Engineer: The site on this Rhizobiaceae toxin mixes aromatic rings, histidines and charged side chains across helices, strands and loops. A binder has to cover the greasy parts without leaving buried polar groups short of partners.

The target sequence is: MKTLIFAPKATADIDHIYDYTDETWGYNQAEEYTFGIRDFCRALSLGERSGRKIDQIKRGYRALAYGSHFIVYRETPTTISIIRVLHQRMNIGGHL

The starting antibody Fv is: VH: EVTLKESGPALVKPTQTLTLTCTFSGFSLSAPFVIDGWIRQPPGKALEWLANINNGDKKTYNPSLKNRLTISKDTSKNQVVLTMTNMDPVDTATYYCARGELIPFDVWGQGTMVTVSS VL: DIQMTQSPSSLSASVGDRVTITCLASEDIRSLLAWYQQKPGKAPKLLIYAADENLSGVPSRFSGSGSGTDYTLTISSLQPEDFATYYCQQHKRFPWTFGGGTKVEIK

A model of the two together, with the target as the first chain:
Amino acid sequence: MKTLIFAPKATADIDHIYDYTDETWGYNQAEEYTFGIRDFCRALSLGERSGRKIDQIKRGYRALAYGSHFIVYRETPTTISIIRVLHQRMNIGGHL
Amino acid sequence: EVTLKESGPALVKPTQTLTLTCTFSGFSLSAPFVIDGWIRQPPGKALEWLANINNGDKKTYNPSLKNRLTISKDTSKNQVVLTMTNMDPVDTATYYCARGELIPFDVWGQGTMVTVSS
Amino acid sequence: DIQMTQSPSSLSASVGDRVTITCLASEDIRSLLAWYQQKPGKAPKLLIYAADENLSGVPSRFSGSGSGTDYTLTISSLQPEDFATYYCQQHKRFPWTFGGGTKVEIK
Repeated sequence: MKTLIFAPKATADIDHIYDYTDETWGYNQAEEYTFGIRDFCRALSLGERSGRKIDQIKRGYRALAYGSHFIVYRETPTTISIIRVLHQRMNIGGHL
Repeated sequence: EVTLKESGPALVKPTQTLTLTCTFSGFSLSAPFVIDGWIRQPPGKALEWLANINNGDKKTYNPSLKNRLTISKDTSKNQVVLTMTNMDPVDTATYYCARGELIPFDVWGQGTMVTVSS
Repeated sequence: DIQMTQSPSSLSASVGDRVTITCLASEDIRSLLAWYQQKPGKAPKLLIYAADENLSGVPSRFSGSGSGTDYTLTISSLQPEDFATYYCQQHKRFPWTFGGGTKVEIK
């Protein structure tokens, strides 16, 4: 099991997703979707899931899809660092 | 890939009811969250949001127009319908439908011009 | 309702100029702001959402910034194809509201 770390920008990304989802679909949907994001992040730390390497975008980075978003992270032998949670319509490289 | 097309009358008389249909087509793998909306633009003027409907049938309306607007959808036909009652010449505008999947409106129809005149 | 005040209403600039457009919200919108480009006779095109998140395919000369109530769209080096009207839109709370638009004319 690796230590799970959220970068400040990743936390802000999740907060923006929650606010938009809450306003547009309501509290229950916002809770469910953002819990899903956090559960996928936890699964990364437990070794239960892994994202694809995106070295062609930025060396050492991986991405895992959840819903309409990519969880962009780095992995060391002891840590999973969640860097961003970006909408799939974005150019990932432009926002790392 | 989703494409959108507005259809409805180009000319409406004052007091009549306008009905516009947005038909979307293309490949959409189930995203969990979709919102469809209507926006209008009078000639030479700014964009004005009219209404939204989400995939859970939650409807929201511009409050200055809410007693005149009804939005609905028919998922079996991939259509979203806007009805606007008691049309007036000031409602002359291009009407757009638009869609977003957990993002603001990133896909728009080409727009349909509606003229309201006697 | 959240009012969006956009300035300037129009501007003229030369190719290569840095252009800045501002949008002021009547209350904190927590960076939930979109920028659209609209060319004559065409539907609006979404450039940026969440204040600074460029969509795929949007040129890097377009950038968004700001927080709270104050937001800015910057075009770092104006190109001939950037002749258009630009609109901000808050997506924090219904009713969604647009700014009044900024018409950018190329000299």

Numbering runs sequentially along each chain rather than by an antibody scheme. How are the candidates judged?

Analyst: Every structure and every effect on binding is a computed prediction, with nothing measured. Each candidate makes one swap in the reference, meaning the best design so far, and is compared with it. Binder residues carry a VH or VL label; the others belong to the target.

Engineer: Is the VL L55Q candidate, in CDR-L2, worth pursuing for binding?

Analyst: No, it is predicted to bind worse. The leucine only grazes target Arg89, and the glutamine candidate has no reliable modelled pose. So faint a contact does not explain the loss. Leucine stays.

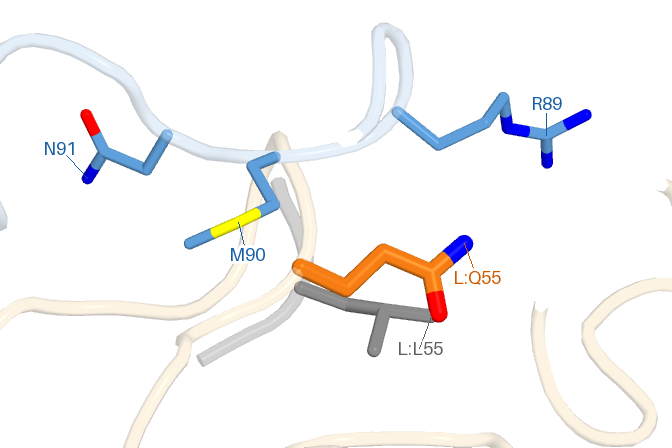
VL L55Q beside target Arg89, Met90 and Asn91, with the old side chain gray, the new one orange and target residues blue. Each close-up shows one of several predicted models, with close polar atoms joined by dashes; only those that persist from model to model count as bonds in the text.

Engineer: Does VL R30Y, in CDR-L1, tend to improve or spoil binding?

Analyst: It tends to spoil it in the prediction. The arginine lies against target Asp19 and forms a salt bridge with it, while its backbone hydrogen-bonds to His16. Tyrosine cannot be placed with confidence, but losing the positive charge is a plausible cause. Arginine stays.

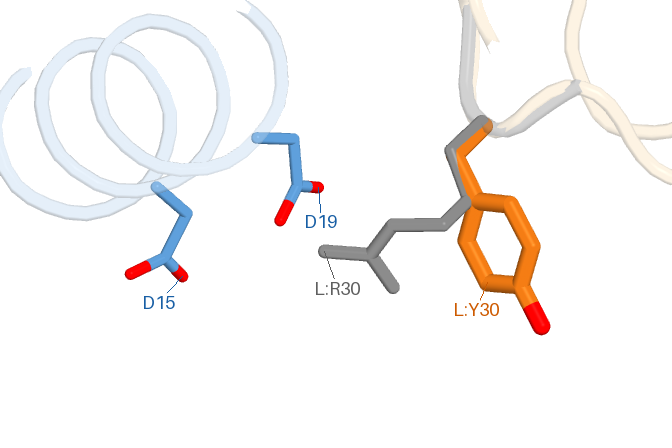
VL R30Y with target Asp15 and Asp19.

Engineer: Does VH L102Y, in CDR-H3, cost us anything in binding?

Analyst: Yes, predicted binding drops. The leucine nestles among target Trp25, Tyr33, Ser68 and His69. Tyrosine adds a rigid ring and a hydroxyl that this niche may not accommodate, although its pose is too uncertain to show a clash.

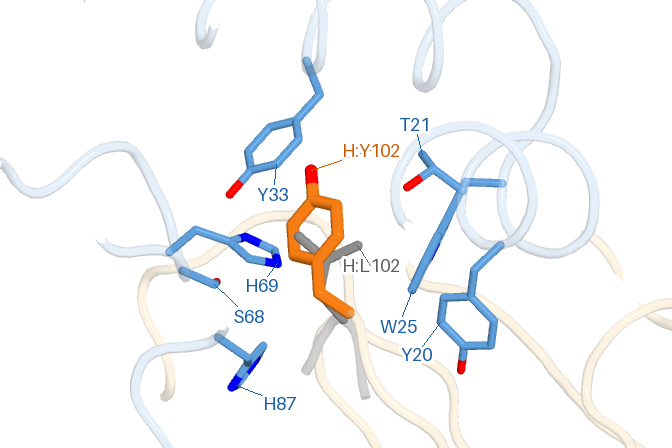
VH L102Y among target Trp25, Tyr33, Ser68 and His69.

Engineer: True or false: compared with the reference, VH L102I changes binding very little.

Analyst: False; modelled binding deteriorates, again without a dependable pose. Isoleucine matches leucine in size and greasiness but branches nearer the backbone. Together with the tyrosine result, that suggests the niche selects for shape, so leucine remains.

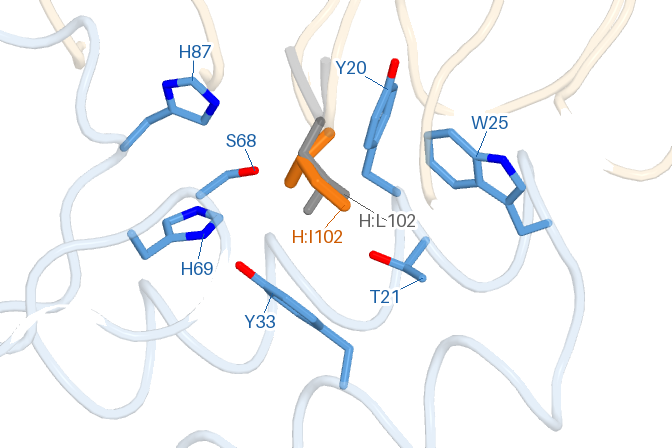
VH L102I among target Trp25, Tyr33, Ser68 and His69.

Engineer: Is binding lower or higher after VH F33G, in CDR-H1?

Analyst: Lower, as computed. The phenylalanine ring rests against target Thr21, Trp25, Gln29 and Tyr33. The glycine candidate's geometry is unresolved, but removing the side chain presumably empties that aromatic patch and may loosen the loop. The ring is kept.

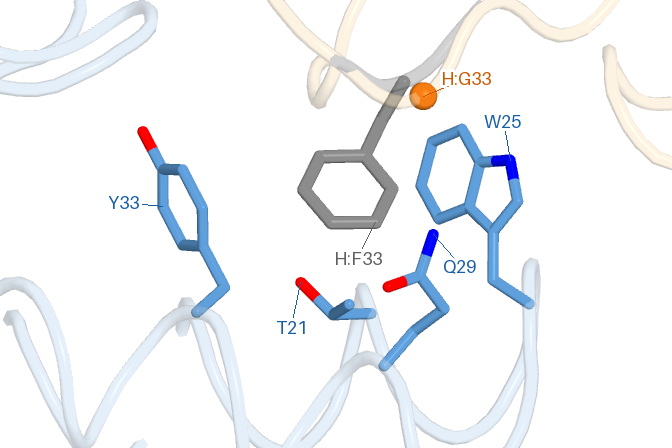
VH F33G with target Thr21, Trp25, Gln29 and Tyr33.

Engineer: Is VL F94H, in CDR-L3, worth pursuing?

Analyst: No, it is expected to bind worse. Phenylalanine covers target Glu23 and Thr24, and its backbone hydrogen-bonds to Glu23. Histidine yields no trustworthy arrangement; its more polar ring may be a poorer partner for the carbon portions of those residues.

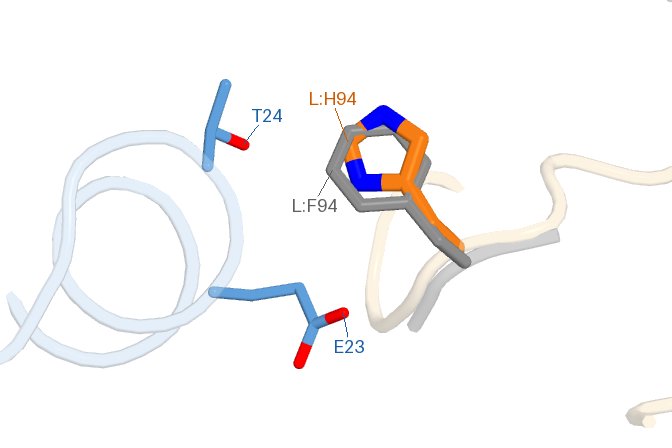
VL F94H beside target Glu23 and Thr24.

Engineer: Does VH N55R, in CDR-H2, tend to help or harm binding?

Analyst: It tends to harm predicted binding. The compact asparagine hydrogen-bonds to target Trp25. Arginine is longer, charged and unable to accept a hydrogen bond with its side chain, so it probably cannot reproduce that contact, though its placement is uncertain. Asparagine stays.

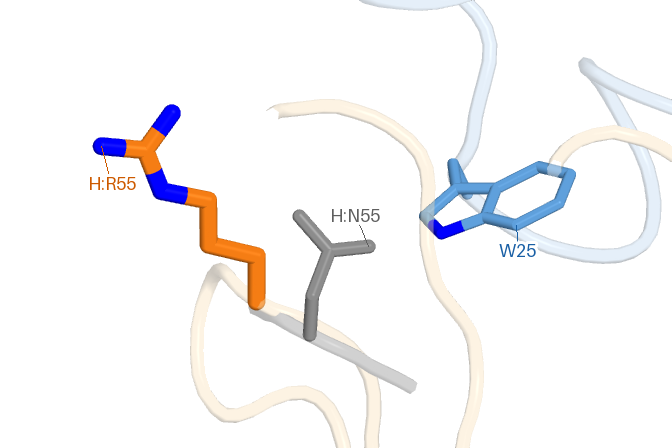
VH N55R beside target Trp25.

Engineer: Does VH I103H, in CDR-H3, cost us any binding?

Analyst: Yes, the model has binding weakening. Isoleucine leans on target His87 and makes a backbone hydrogen bond to Tyr20. No convincing pose emerges for histidine, whose flat, polar ring may substitute badly for a branched hydrocarbon.

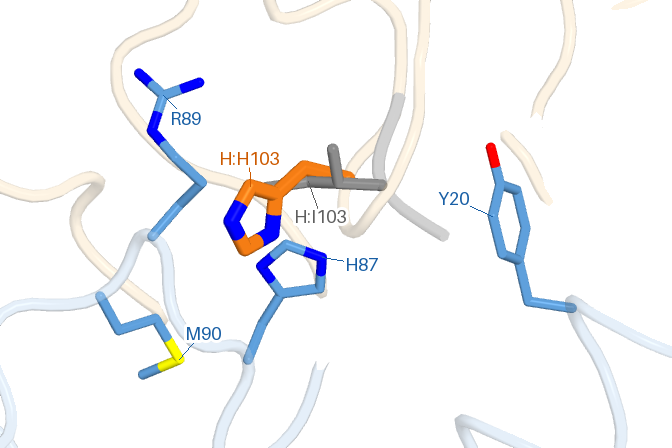
VH I103H laid onto the earlier design's pose, with target Tyr20, His87, Arg89 and Met90.

Engineer: True or false: VL K92D, in CDR-L3, changes binding very little.

Analyst: False; computed binding deteriorates. The lysine hardly reaches target Glu23, and the aspartate candidate cannot be positioned reliably. Direct contacts explain little, but a negative charge near that acidic stretch could be repelled. Lysine stays.

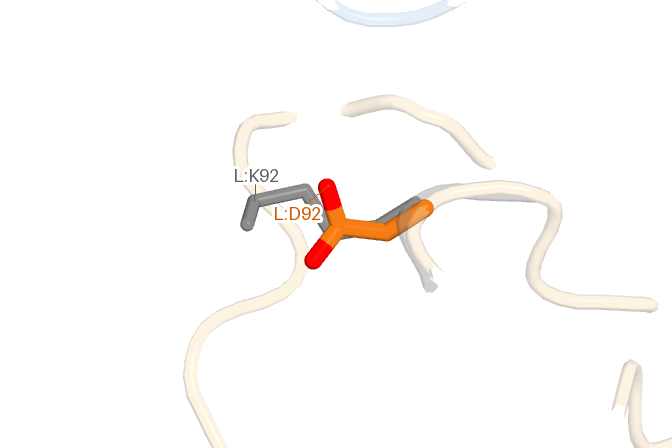
VL K92D, with no target residue close enough to be drawn.

Engineer: Is binding lower or higher after VH I103F?

Analyst: Lower, by prediction, and the pose is doubtful. Phenylalanine is hydrophobic yet loses as histidine does, so polarity alone cannot account for both. The space beside target His87 seems to suit an aliphatic chain better than a ring. The starting design is still the reference.

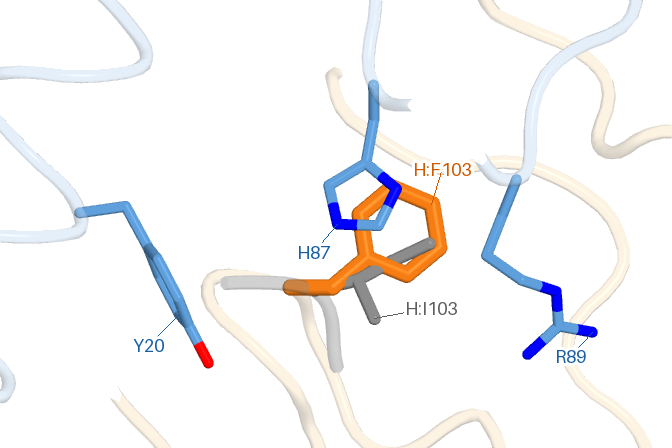
VH I103F with target Tyr20, His87 and Arg89.

Engineer: Is VH P32K, in CDR-H1, worth pursuing?

Analyst: Yes, it is predicted to bind far better, and it becomes the reference. Proline sits against target Tyr33, whereas lysine merely brushes Glu32, so the contacts do not explain a gain this large. Removing proline's backbone constraint might let the loop settle better, and the positive charge may suit the nearby acid, but both ideas are inferences.

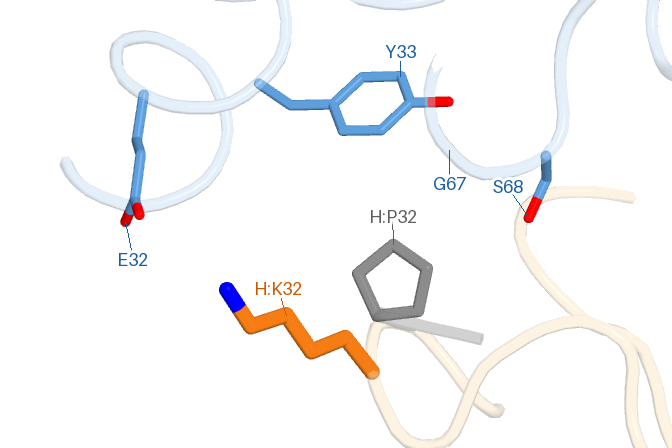
VH P32K with target Glu32, Tyr33, Gly67 and Ser68.

Engineer: Does VL H91Y, in CDR-L3, tend to improve or spoil binding?

Analyst: It tends to improve modelled binding, so it joins VH Lys32 in the reference. Both the old and new rings lie against target Tyr20. With the partner unchanged, the likely advantage is tyrosine's larger aromatic surface.

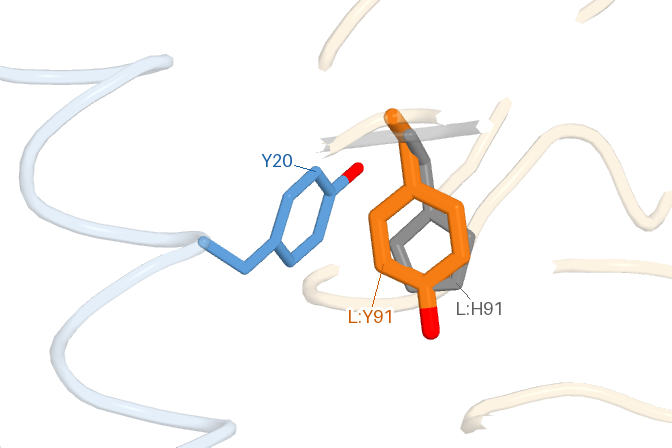
VL H91Y beside target Tyr20.

Engineer: Does VL E53I, in CDR-L2, cost us anything?

Analyst: No cost; predicted binding holds. Glutamate forms a salt bridge with target Arg84 and touches Met90, but sits near the like-charged Asp13. Isoleucine drops both attraction and repulsion, and contacts Met90 and His95. Elsewhere, VL Leu32 gains contact with target Tyr20, VL Tyr49 loses target Met90, and VL Asp52 loses its salt bridge to target Lys9. These changes appear to cancel, and the reference keeps glutamate.

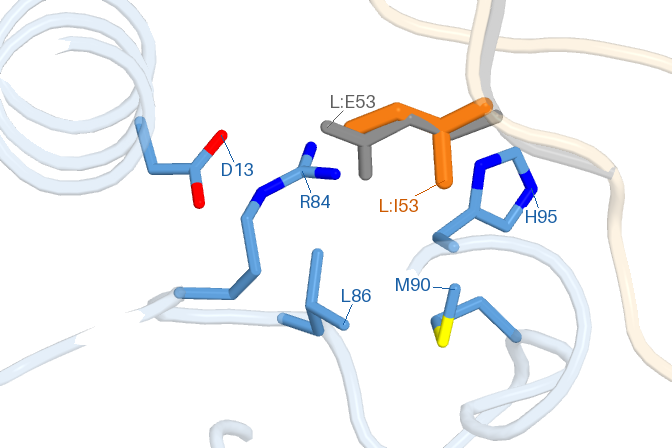
VL E53I with target Asp13, Arg84, Met90 and His95.

Engineer: True or false: VL F94I changes binding very little.

Analyst: True, as modelled. The backbone hydrogen bond to target Glu23 survives, although the ring's packing against Glu23 and Thr24 goes, as does the contact between VL Arg93 and target Glu23. Since histidine fares worse here, albeit in an earlier reference, nonpolar character may matter more than having a ring. Phenylalanine stays.

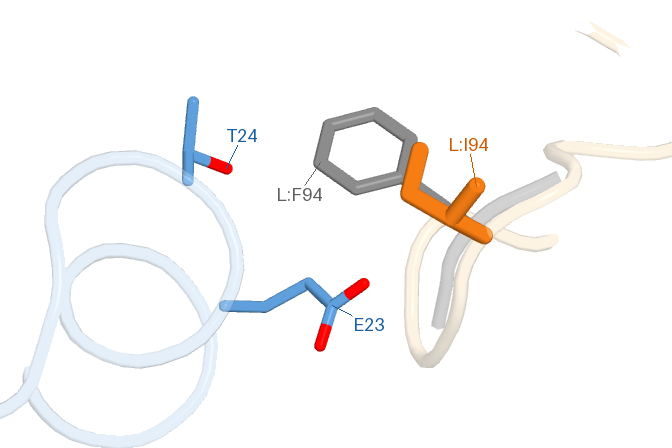
VL F94I beside target Glu23 and Thr24.

Engineer: Is binding lower or higher after VH I35F, in CDR-H1?

Analyst: Lower in the prediction. In this reference, isoleucine touches target Thr24. Phenylalanine reaches Trp25 as well, and VH Glu101 gains a hydrogen bond to target Ser68. Those added contacts do not explain a loss; perhaps the bulkier ring strains its surroundings. Isoleucine is retained.

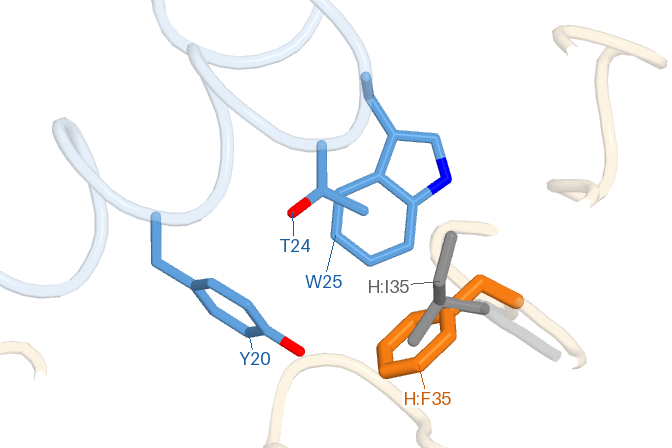
VH I35F with target Tyr20, Thr24 and Trp25.

Engineer: Is VL L32H, in CDR-L1, worth pursuing?

Analyst: Yes, it is expected to bind better, and it is carried forward. The reference's leucine contacts target His16, while histidine lies against both His16 and Asp19. A polar ring plausibly suits this partly charged helix face better than a hydrocarbon does.

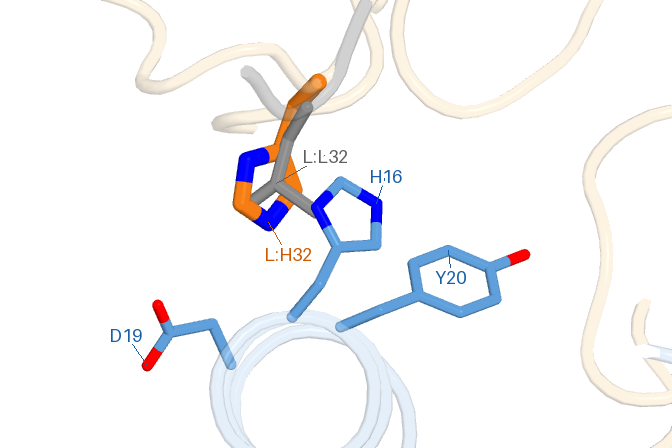
VL L32H with target His16, Asp19 and Tyr20.

Engineer: Does VH I103S tend to improve or spoil binding?

Analyst: It spoils predicted binding by a large margin. Serine touches target His87 as isoleucine does, and even shows a backbone hydrogen bond to Tyr20 that the current reference lacks, so the contacts alone do not account for the drop. A small polar side chain probably buries too little greasy surface. With both rings also losing, a medium aliphatic chain looks the best fit, and isoleucine stays.

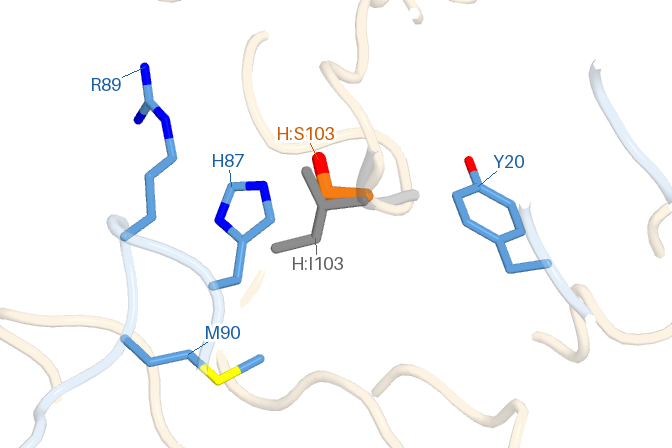
VH I103S with target Tyr20, His87, Arg89 and Met90.

Engineer: Does VL Y49Q, in the framework, cost us any binding?

Analyst: No, it gains computed binding and enters the reference. Tyrosine contacts target His16 and Met90, while glutamine keeps only Met90. The contacts give no clear reason for the gain, though a slimmer, flexible side chain may leave its neighbours room to settle.

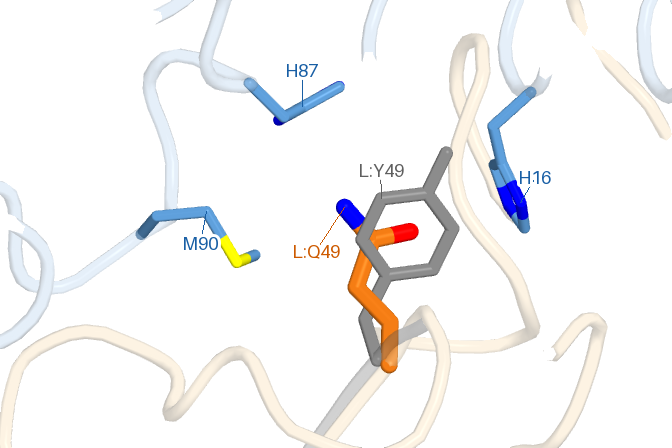
VL Y49Q with target His16, His87 and Met90.

Engineer: Which design comes out best overall?

Analyst: The one combining VH P32K with VL H91Y, L32H and Y49Q. It is predicted to bind far better than the start, and its interface is modelled with confidence.

Its sequence is: VH: EVTLKESGPALVKPTQTLTLTCTFSGFSLSAKFVIDGWIRQPPGKALEWLANINNGDKKTYNPSLKNRLTISKDTSKNQVVLTMTNMDPVDTATYYCARGELIPFDVWGQGTMVTVSS VL: DIQMTQSPSSLSASVGDRVTITCLASEDIRSHLAWYQQKPGKAPKLLIQAADENLSGVPSRFSGSGSGTDYTLTISSLQPEDFATYYCQQYKRFPWTFGGGTKVEIK

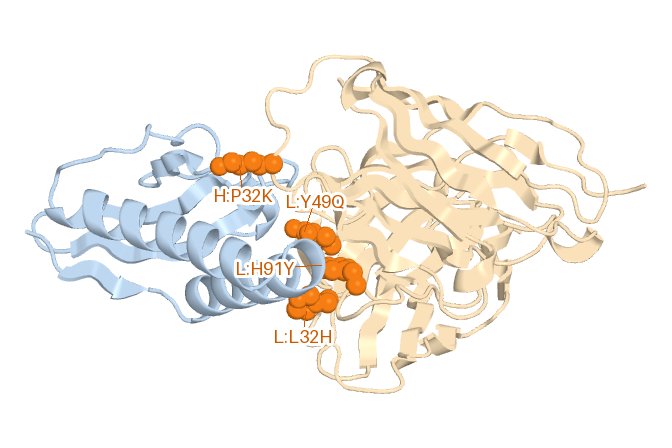
The whole final complex, with the target pale blue, the binder pale orange and the side chains that differ from the start as orange spheres.

Engineer: What does this target want from a binder?

Analyst: On VH, the predictions favor closely fitted hydrophobic side chains: aromatic VH Phe33 and aliphatic VH Leu102 around target Trp25 and Tyr33, VH Ile103 against target His87, Arg89 and Met90, and VH Ile35 at target Thr24. Beside them, they favor the small amide of VH Asn55 bonding to target Trp25, and strongly prefer lysine to proline at VH position 32.

On VL, they favor aromatic VL Tyr91, which in the final model lies against target Tyr20 and hydrogen-bonds to His16, and polar VL His32 facing target His16 and Asp19. Glutamine is preferred to tyrosine at VL position 49, and leucine to glutamine at VL position 55, both beside target Met90. Salt bridges pair VL Arg30 with target Asp19 and VH Asp106 with target Arg89, though no swap tests the latter. VL positions 53 and 94 both tolerate isoleucine.

The predictions disfavor rings at VH positions 35, 102 and 103, altered branching at VH Leu102, and shrinking VH Phe33 or VH Ile103. They also argue against arginine at VH position 55, histidine at VL position 94, and removing or reversing the positive charges near target Asp19 and Glu23.